Sequence edits in a minibinder directed at NrdH-redoxin

The target was NrdH-redoxin from Clostridium, with the sequence: MVKVYSTPTCPWCVKAKSYLKSQNIEFEDLNVQEDLKAREEMLNLSKQSGVPVINVDGNIVVGFDKPAIDNLLLNK

The starting minibinder had the sequence: PSERERAAARLDRIADYILDRGAESSEAAMRWFYLFAYVLDNPLSDAEFRRTVREMLRAAREVRAELNQ

In silico complex, binder last:
Amino acid sequence: MVKVYSTPTCPWCVKAKSYLKSQNIEFEDLNVQEDLKAREEMLNLSKQSGVPVINVDGNIVVGFDKPAIDNLLLNK
Amino acid sequence: PSERERAAARLDRIADYILDRGAESSEAAMRWFYLFAYVLDNPLSDAEFRRTVREMLRAAREVRAELNQ
């Protein structure tokens, strides 16, 4: 399961979601501006407050780090 | 690929252009990303999609013009 902690118009968040959609990867979009529980989860998992944060099956990627995401999703 | 899939790929490359230049906080770039988020999150008719893409391309040209000054 892939989760994306984001805000709706954050440029890097939009880029990350666009990329995941282009790769046909299902993800849960968690809006940390409206969902305080999701914001707490993001802070606890990533130890910082910036978006996006992408959780790939428990592996945390801070920011849209395409090489890291590809490695987690394509190397199985 | 469909016409929308090809347009989406082009928009993604424009996003890369804007972000690679660190231009994402300009007014034109913010409008561009707002519209891109709107396209990604909402079902649009073909007419609405084409109109929105035209507006996005205009905003992208504004970003490019700002960077060339």
């Amino acid at each position: 399961m892939v989760k994306v902690y984001s805000t709706p118009t954050c440029p890097w968040c939009v880029k990350a979601k666009s990329y995941l959609k282009s790769q046909n990867i299902e993800f849960e979009d968690l809006n940390v501006q409206e969902d305080l529980k999701a914001r707490e989860e993001m802070l606890n998992l990533s130890k910082q407050s910036g978006v996006p944060v992408i959780n790939v099956d428990g592996n945390i990627v801070v920011g849209f780090d395409k090489p890291a995401i590809d490695n987690l999703l394509l190397n199985k | 690929p469909s016409e929308r899939e090809r347009a989406a790929a082009r928009l993604d490359r424009i996003a890369d252009y804007i972000l690679d230049r660190g231009a994402e906080s300009s007014e034109a770039a913010m409008r561009w990303f707002y519209l891109f988020a709107y396209v990604l999150d909402n079902p649009l008719s073909d007419a609405e999609f084409r109109r929105t893409v035209r507006e996005m391309l205009r905003a992208a040209r504004e970003v490019r013009a700002e960077l060339n000054q």

All structures and outcomes described here were computed from models of the binding interface, and none was measured.

The first mutant, Y34K/D41S, was predicted to be neutral relative to the starting design, which served as the template until a better one replaced it. Both positions lie on the binder's second helix. Y34 had only grazed target T9, and the lysine packed against it, while the serine lost the faint contact that D41 had made with target K21. The template was kept.

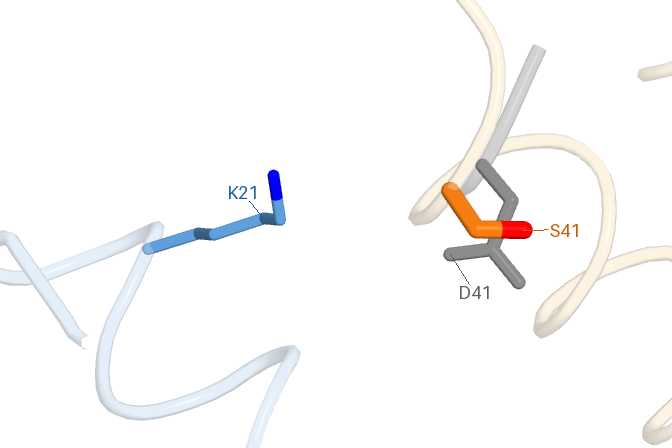
The D41S edit beside target K21, with the old side chain in gray, the new one in orange and the target in blue. Only one of the repeated predictions is pictured each time, with dashes for its possible hydrogen bonds; a bond that most other predictions lack is treated as absent in the text.

With D16N/F33V/A37G, the modelled interaction became weaker, and the binder could not be placed reliably on the target. In the template, D16 on the first helix formed a salt bridge with target K15. On the second helix, F33 packed against target P11 and V14, and A37 lay lightly against target P8 and V14. Asparagine lacks the charge of aspartate, valine is much shorter than phenylalanine, and glycine can loosen a helix, so any of the edits could have contributed. None was retained.

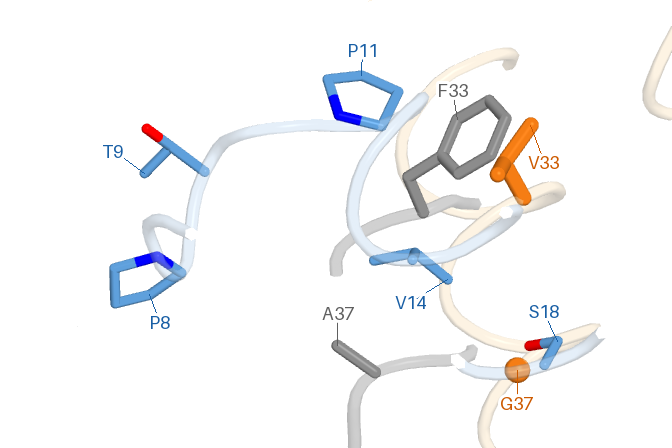
The F33V and A37G edits with target P8, T9, P11, V14 and S18.

The single edit A8F left the modelled interaction essentially unchanged. Neither alanine nor phenylalanine at this first-helix position made a lasting contact with the target, so the added ring apparently had nothing to rest on in this pose. The template kept its alanine.

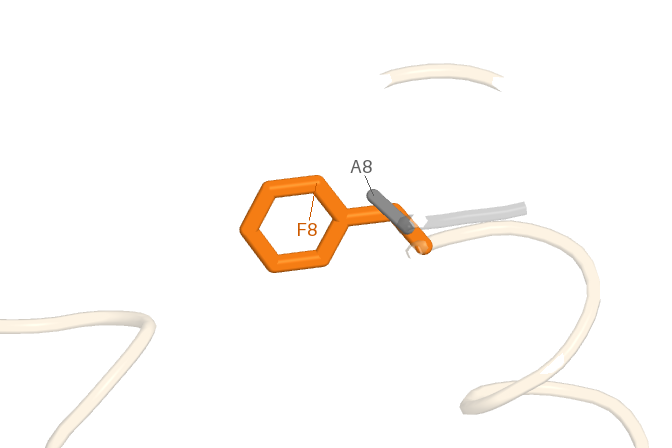
The A8F edit, with no target residue near enough to be drawn.

The mutant E24M/A37G/D41S was predicted to be beneficial and became the template. In the loop between the binder's first two helices, methionine packed on target P11 as glutamate had, but offered an uncharged side chain to the nonpolar proline ring. G37 lay lightly against target V14 and K17 instead of P8 and V14. S41 gave up the aspartate's slight contact with target K21, packed on target D29, and formed hydrogen bonds to target K17 and D29. Elsewhere, binder Y34 gained packing on target P8, and binder L40 on target K17.

One interpretation is that the smaller side chains let the second helix settle differently, with serine approaching an acidic residue that would repel aspartate. D41S had made no such bonds in the first mutant, however, and the gain could not be assigned to any one edit.

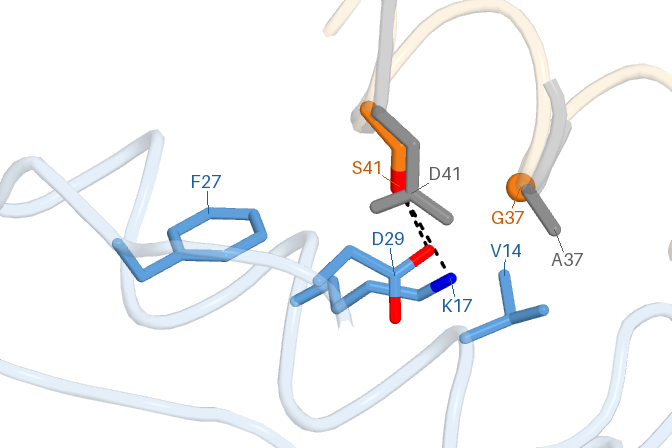
The D41S and A37G edits with target V14, K17, F27 and D29, the old binder being superimposed on the new pose.

D12E/L19V was predicted to be severely damaging, and the model offered no dependable arrangement of the complex. Both edits fell on the binder's first helix. D12 had formed a salt bridge with target K15 and a hydrogen bond to target S18, while L19 had packed on target P11, W12 and K15. Glutamate keeps the charge but carries it farther from the backbone, and valine stays hydrophobic but has less reach. Either change of length may have spoiled the fit, and both were discarded.

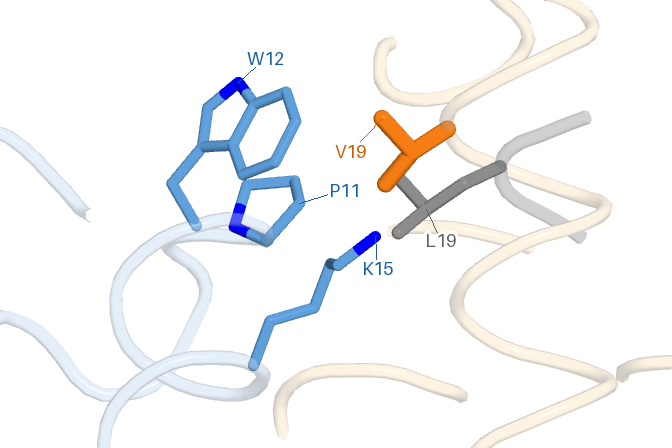
The L19V edit with target P11, W12 and K15.

For A15D/D16E/M30F, the modelled interaction was much weaker, with no trustworthy pose, so the template stood. Binder A15 had been in slight contact with target K15, the salt-bridge partner of binder D16, and M30 on the second helix had brushed target T9. More negative charge near a lysine might look attractive, but an aspartate at position 15 could be costly to shield from water, and glutamate could misplace the existing bridge. The rigid ring at position 30 was another possible cause.

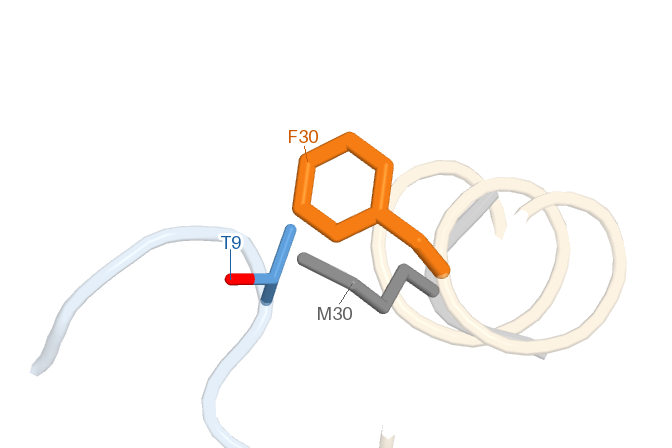
The M30F edit near target T9, with the mutant superimposed on the template's pose.

On its own, D12L was predicted to be strongly deleterious, and it too left the binder without a well-defined position. Leucine resembles aspartate in shape but can form neither the salt bridge to target K15 nor the hydrogen bond to target S18. Because nothing else changed, the loss belonged to position 12, and it suggested that this part of the target calls for a polar, negatively charged partner. D12 was kept.

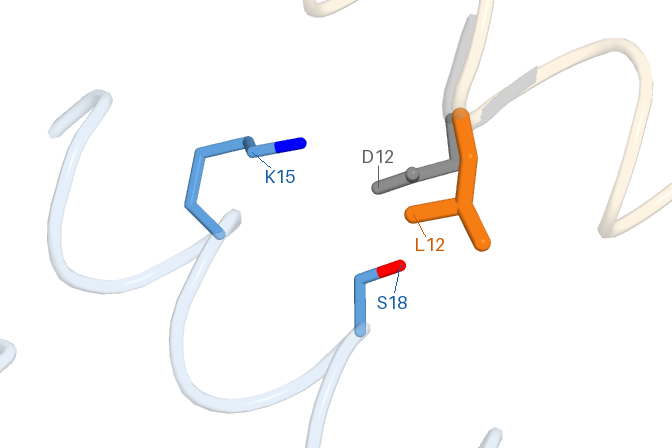
The D12L edit with target K15 and S18, shown on the template's pose.

F33T greatly weakened the modelled interaction and was rejected. The binder's phenylalanine had covered target P11 and V14, whereas the threonine mutant yielded no credible pose. A small, partly polar side chain probably cannot cover this nonpolar patch. The result was consistent with the earlier mutant containing F33V, and it showed that shrinking this residue could be enough to undo the predicted complex.

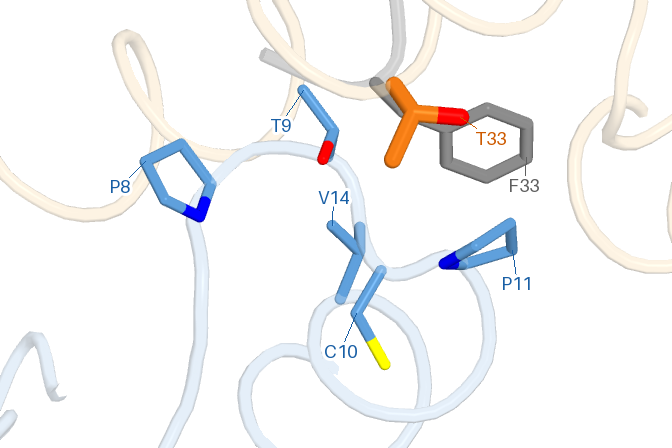
The F33T edit with target P8, T9, C10, P11 and V14.

The mutant M30D/Y34D/F36Y was predicted to be highly damaging, and its placement on the target was uncertain. Along the template's second helix, M30 had skimmed target T9, Y34 had packed on target P8 and T9, and F36 had packed on target V14 and S18. The edits put negative charges beside an uncharged stretch of target loop and added a hydroxyl to a ring used for packing. Any of these might have been unfavorable, and none was carried forward.

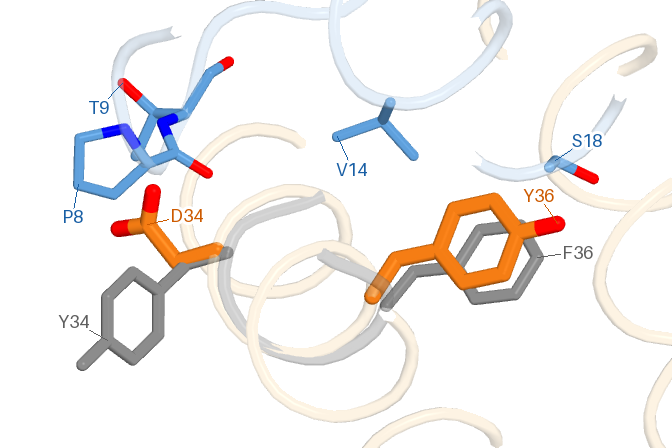
The F36Y and Y34D edits with target P8, T9, V14 and S18, overlaid on the template's pose.

A15L strengthened the modelled interaction and was taken into the template. Where the binder's alanine had hardly reached target K15, leucine packed on both V14 and K15. A lysine has a long hydrocarbon stem beneath its charged tip, so a hydrophobic residue can lie along it while aspartates pair with the end. Neighboring contacts shifted as well. Binder M30 and F33 gained packing on target T9, while binder L19 lost target K15, F33 lost target V14, and Y34 lost target T9. The leucine seemed to fill a space that alanine had left open.

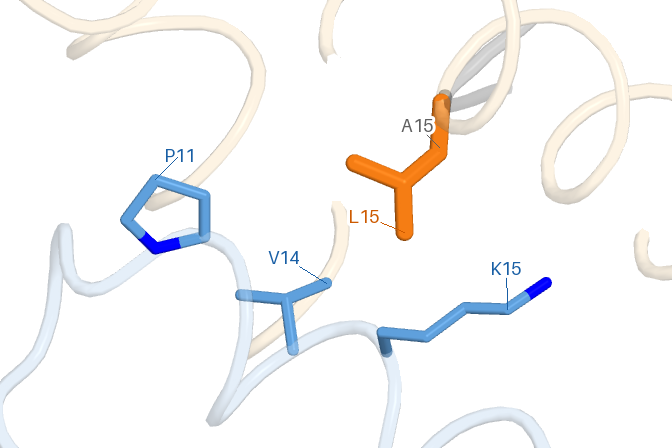
The A15L edit with target P11, V14 and K15.

Next came D16V, which was predicted to be strongly deleterious and produced no reliable model of the complex. Valine cannot replace the salt bridge to target K15, and its branching close to the backbone is also poorly suited to a helix. Adjacent binder positions thus appeared to have different needs, with hydrophobic bulk useful at 15 and aspartate preferred at 16. The template was unchanged.

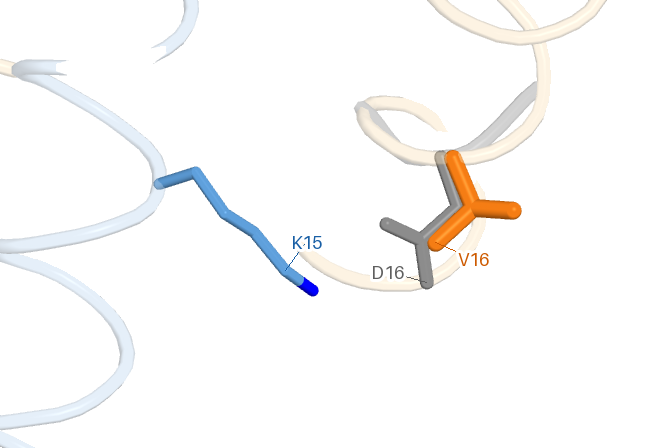
The D16V edit beside target K15, with the mutant placed on the template's pose.

Y34K/T52I was predicted to be advantageous, and both edits entered the template. Like the tyrosine before it, K34 packed on target P8, and its backbone now also formed a hydrogen bond with the backbone of that proline. Since this bond did not involve the lysine's amino group, it may have reflected a small shift of the helix. Position 52, on the binder's third helix, had no persistent target contact before or after. The new bond made Y34K a tempting explanation, but that edit had earlier been part of a neutral mutant, and an indirect effect of T52I could not be excluded.

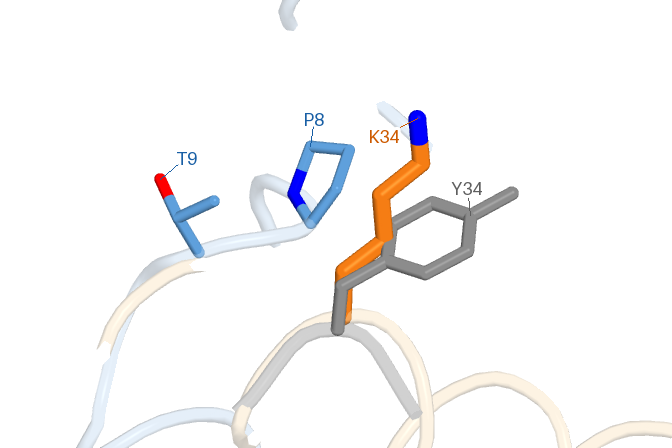
The Y34K edit with target P8 and T9.

When A8F was tried again on this template, the modelled interaction grew stronger, and the edit was adopted. The binder's alanine had made no sustained contact, but the phenylalanine now packed on target K21, presumably along its hydrocarbon stem. The same edit had been neutral in the starting design. The intervening changes may have brought the first helix within reach of this lysine, which illustrates how the value of an edit depends on the surrounding sequence.

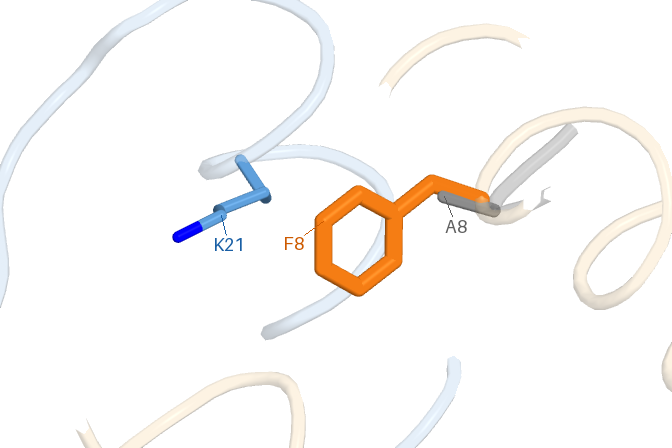
The A8F edit with target K21.

F36M made the modelled interaction far weaker and was not kept. Phenylalanine had packed on target V14 and S18, whereas methionine reached only V14. Binder F33 regained its contact with target V14, and binder K34 lost its backbone hydrogen bond to target P8. Hydrophobic character alone was evidently insufficient here. The broad, rigid ring probably spanned this face of the target helix better than a flexible chain could.

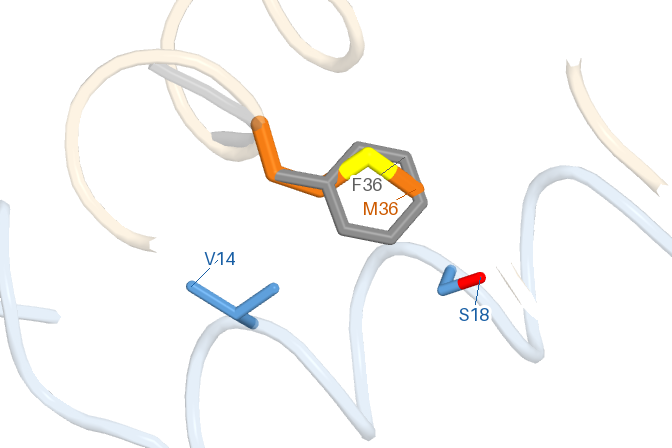
The F36M edit with target V14 and S18.

P1S/P43D was predicted to be tolerated, with no clear gain, so the template remained in place. One edit lay at the binder's amino terminus and the other in the loop after its second helix, and neither position engaged the target in either design. The backbone hydrogen bond between binder K34 and target P8 disappeared here too. Its loss at no evident cost suggested that it was dispensable, and that it was unlikely to explain the large effect of F36M.

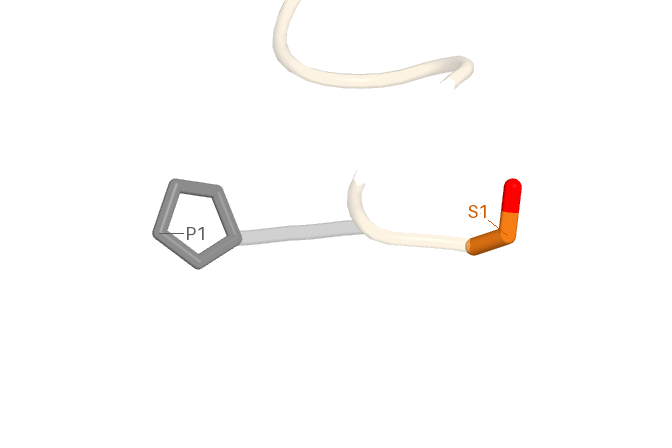
The P1S edit, with the old binder superimposed on the new pose and no target residue close enough to show.

The mutant D12F/K34A/L40K was predicted to be severely deleterious and could not be positioned with any certainty. It removed the carboxylate that had engaged target K15 and S18, shortened the side chain resting on target P8, and replaced a leucine that had packed on target K17, S18 and K21. A lysine at position 40 would be expected to repel those target lysines. Yet D12L had already shown that losing the aspartate could suffice for a large drop, so the cost of the other edits remained unknown. All were discarded.

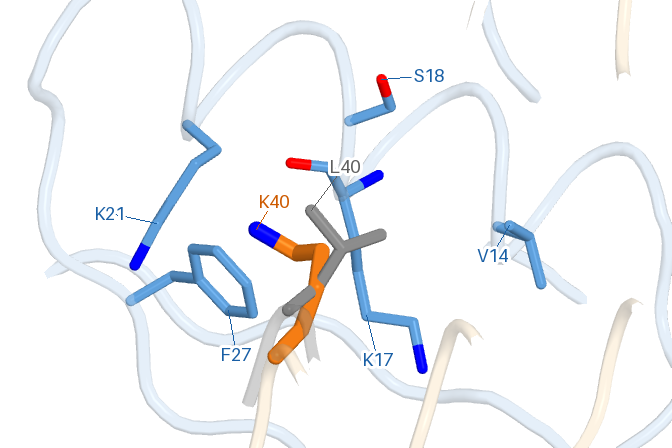
The L40K edit with target V14, K17, S18, K21 and F27, drawn on the template's pose.

A47E was predicted to be neutral. This position on the binder's third helix stayed out of regular contact with the target as either alanine or glutamate, so the added charge had no apparent partner there. The edit was not adopted.

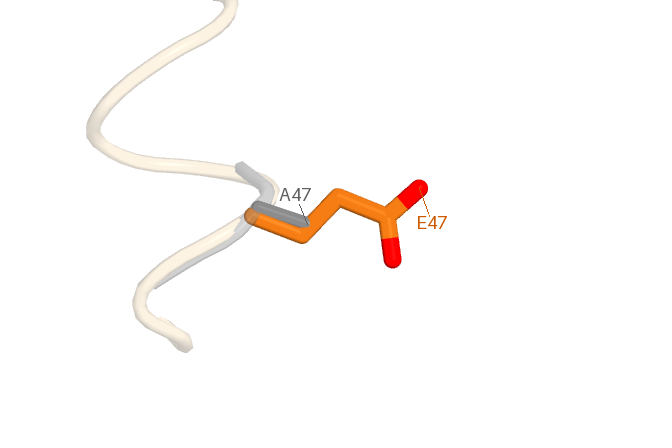
The A47E edit, with no target residue in drawing range.

The best design overall was the template that emerged when A8F was adopted, carrying A8F/A15L/E24M/Y34K/A37G/D41S/T52I. Its modelled interaction was much stronger than that of the starting design, and its interface was predicted with confidence. Its sequence was: PSERERAFARLDRILDYILDRGAMSSEAAMRWFKLFGYVLSNPLSDAEFRRIVREMLRAAREVRAELNQ

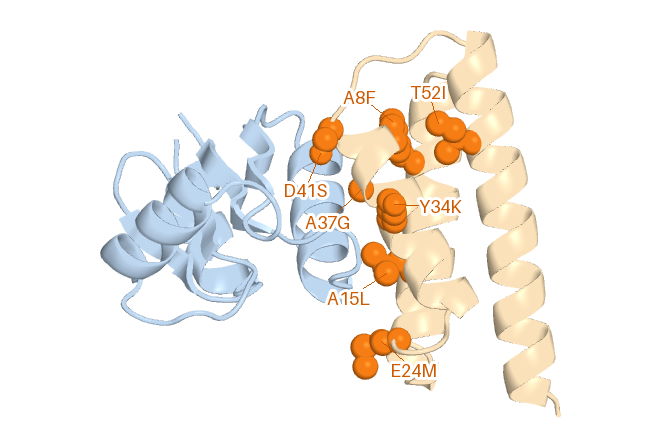
The final complex, with the target in pale blue, the binder in pale orange and the side chains that differ from the start as orange spheres.

Against this target, the predictions favor aspartates at binder positions 12 and 16, paired with target K15 and, for D12, with target S18. They also favor hydrophobic packing around that charged center, with binder L15 on target V14 and K15, F8 on target K21, and L19 on target W12. On the second helix, they favor phenylalanine at position 33 over target T9 and P11 and at position 36 over target V14 and S18. Binder L40 on target K17, S18 and K21, M24 on target P11, M30 on target T9, K34 on target P8, and the small, polar S41 bonded to target D29 complete the interface, although these positions, like G37 and I52, were never edited alone.

The predictions argue most clearly against hydrophobic replacements for the two aspartates and against smaller or more flexible replacements for F33 and F36. Even glutamate at position 12 or 16 deserves caution, since it appeared only in combinations that fared badly. Edits away from the interface, at binder positions 1, 43 and 47, offered no predicted benefit.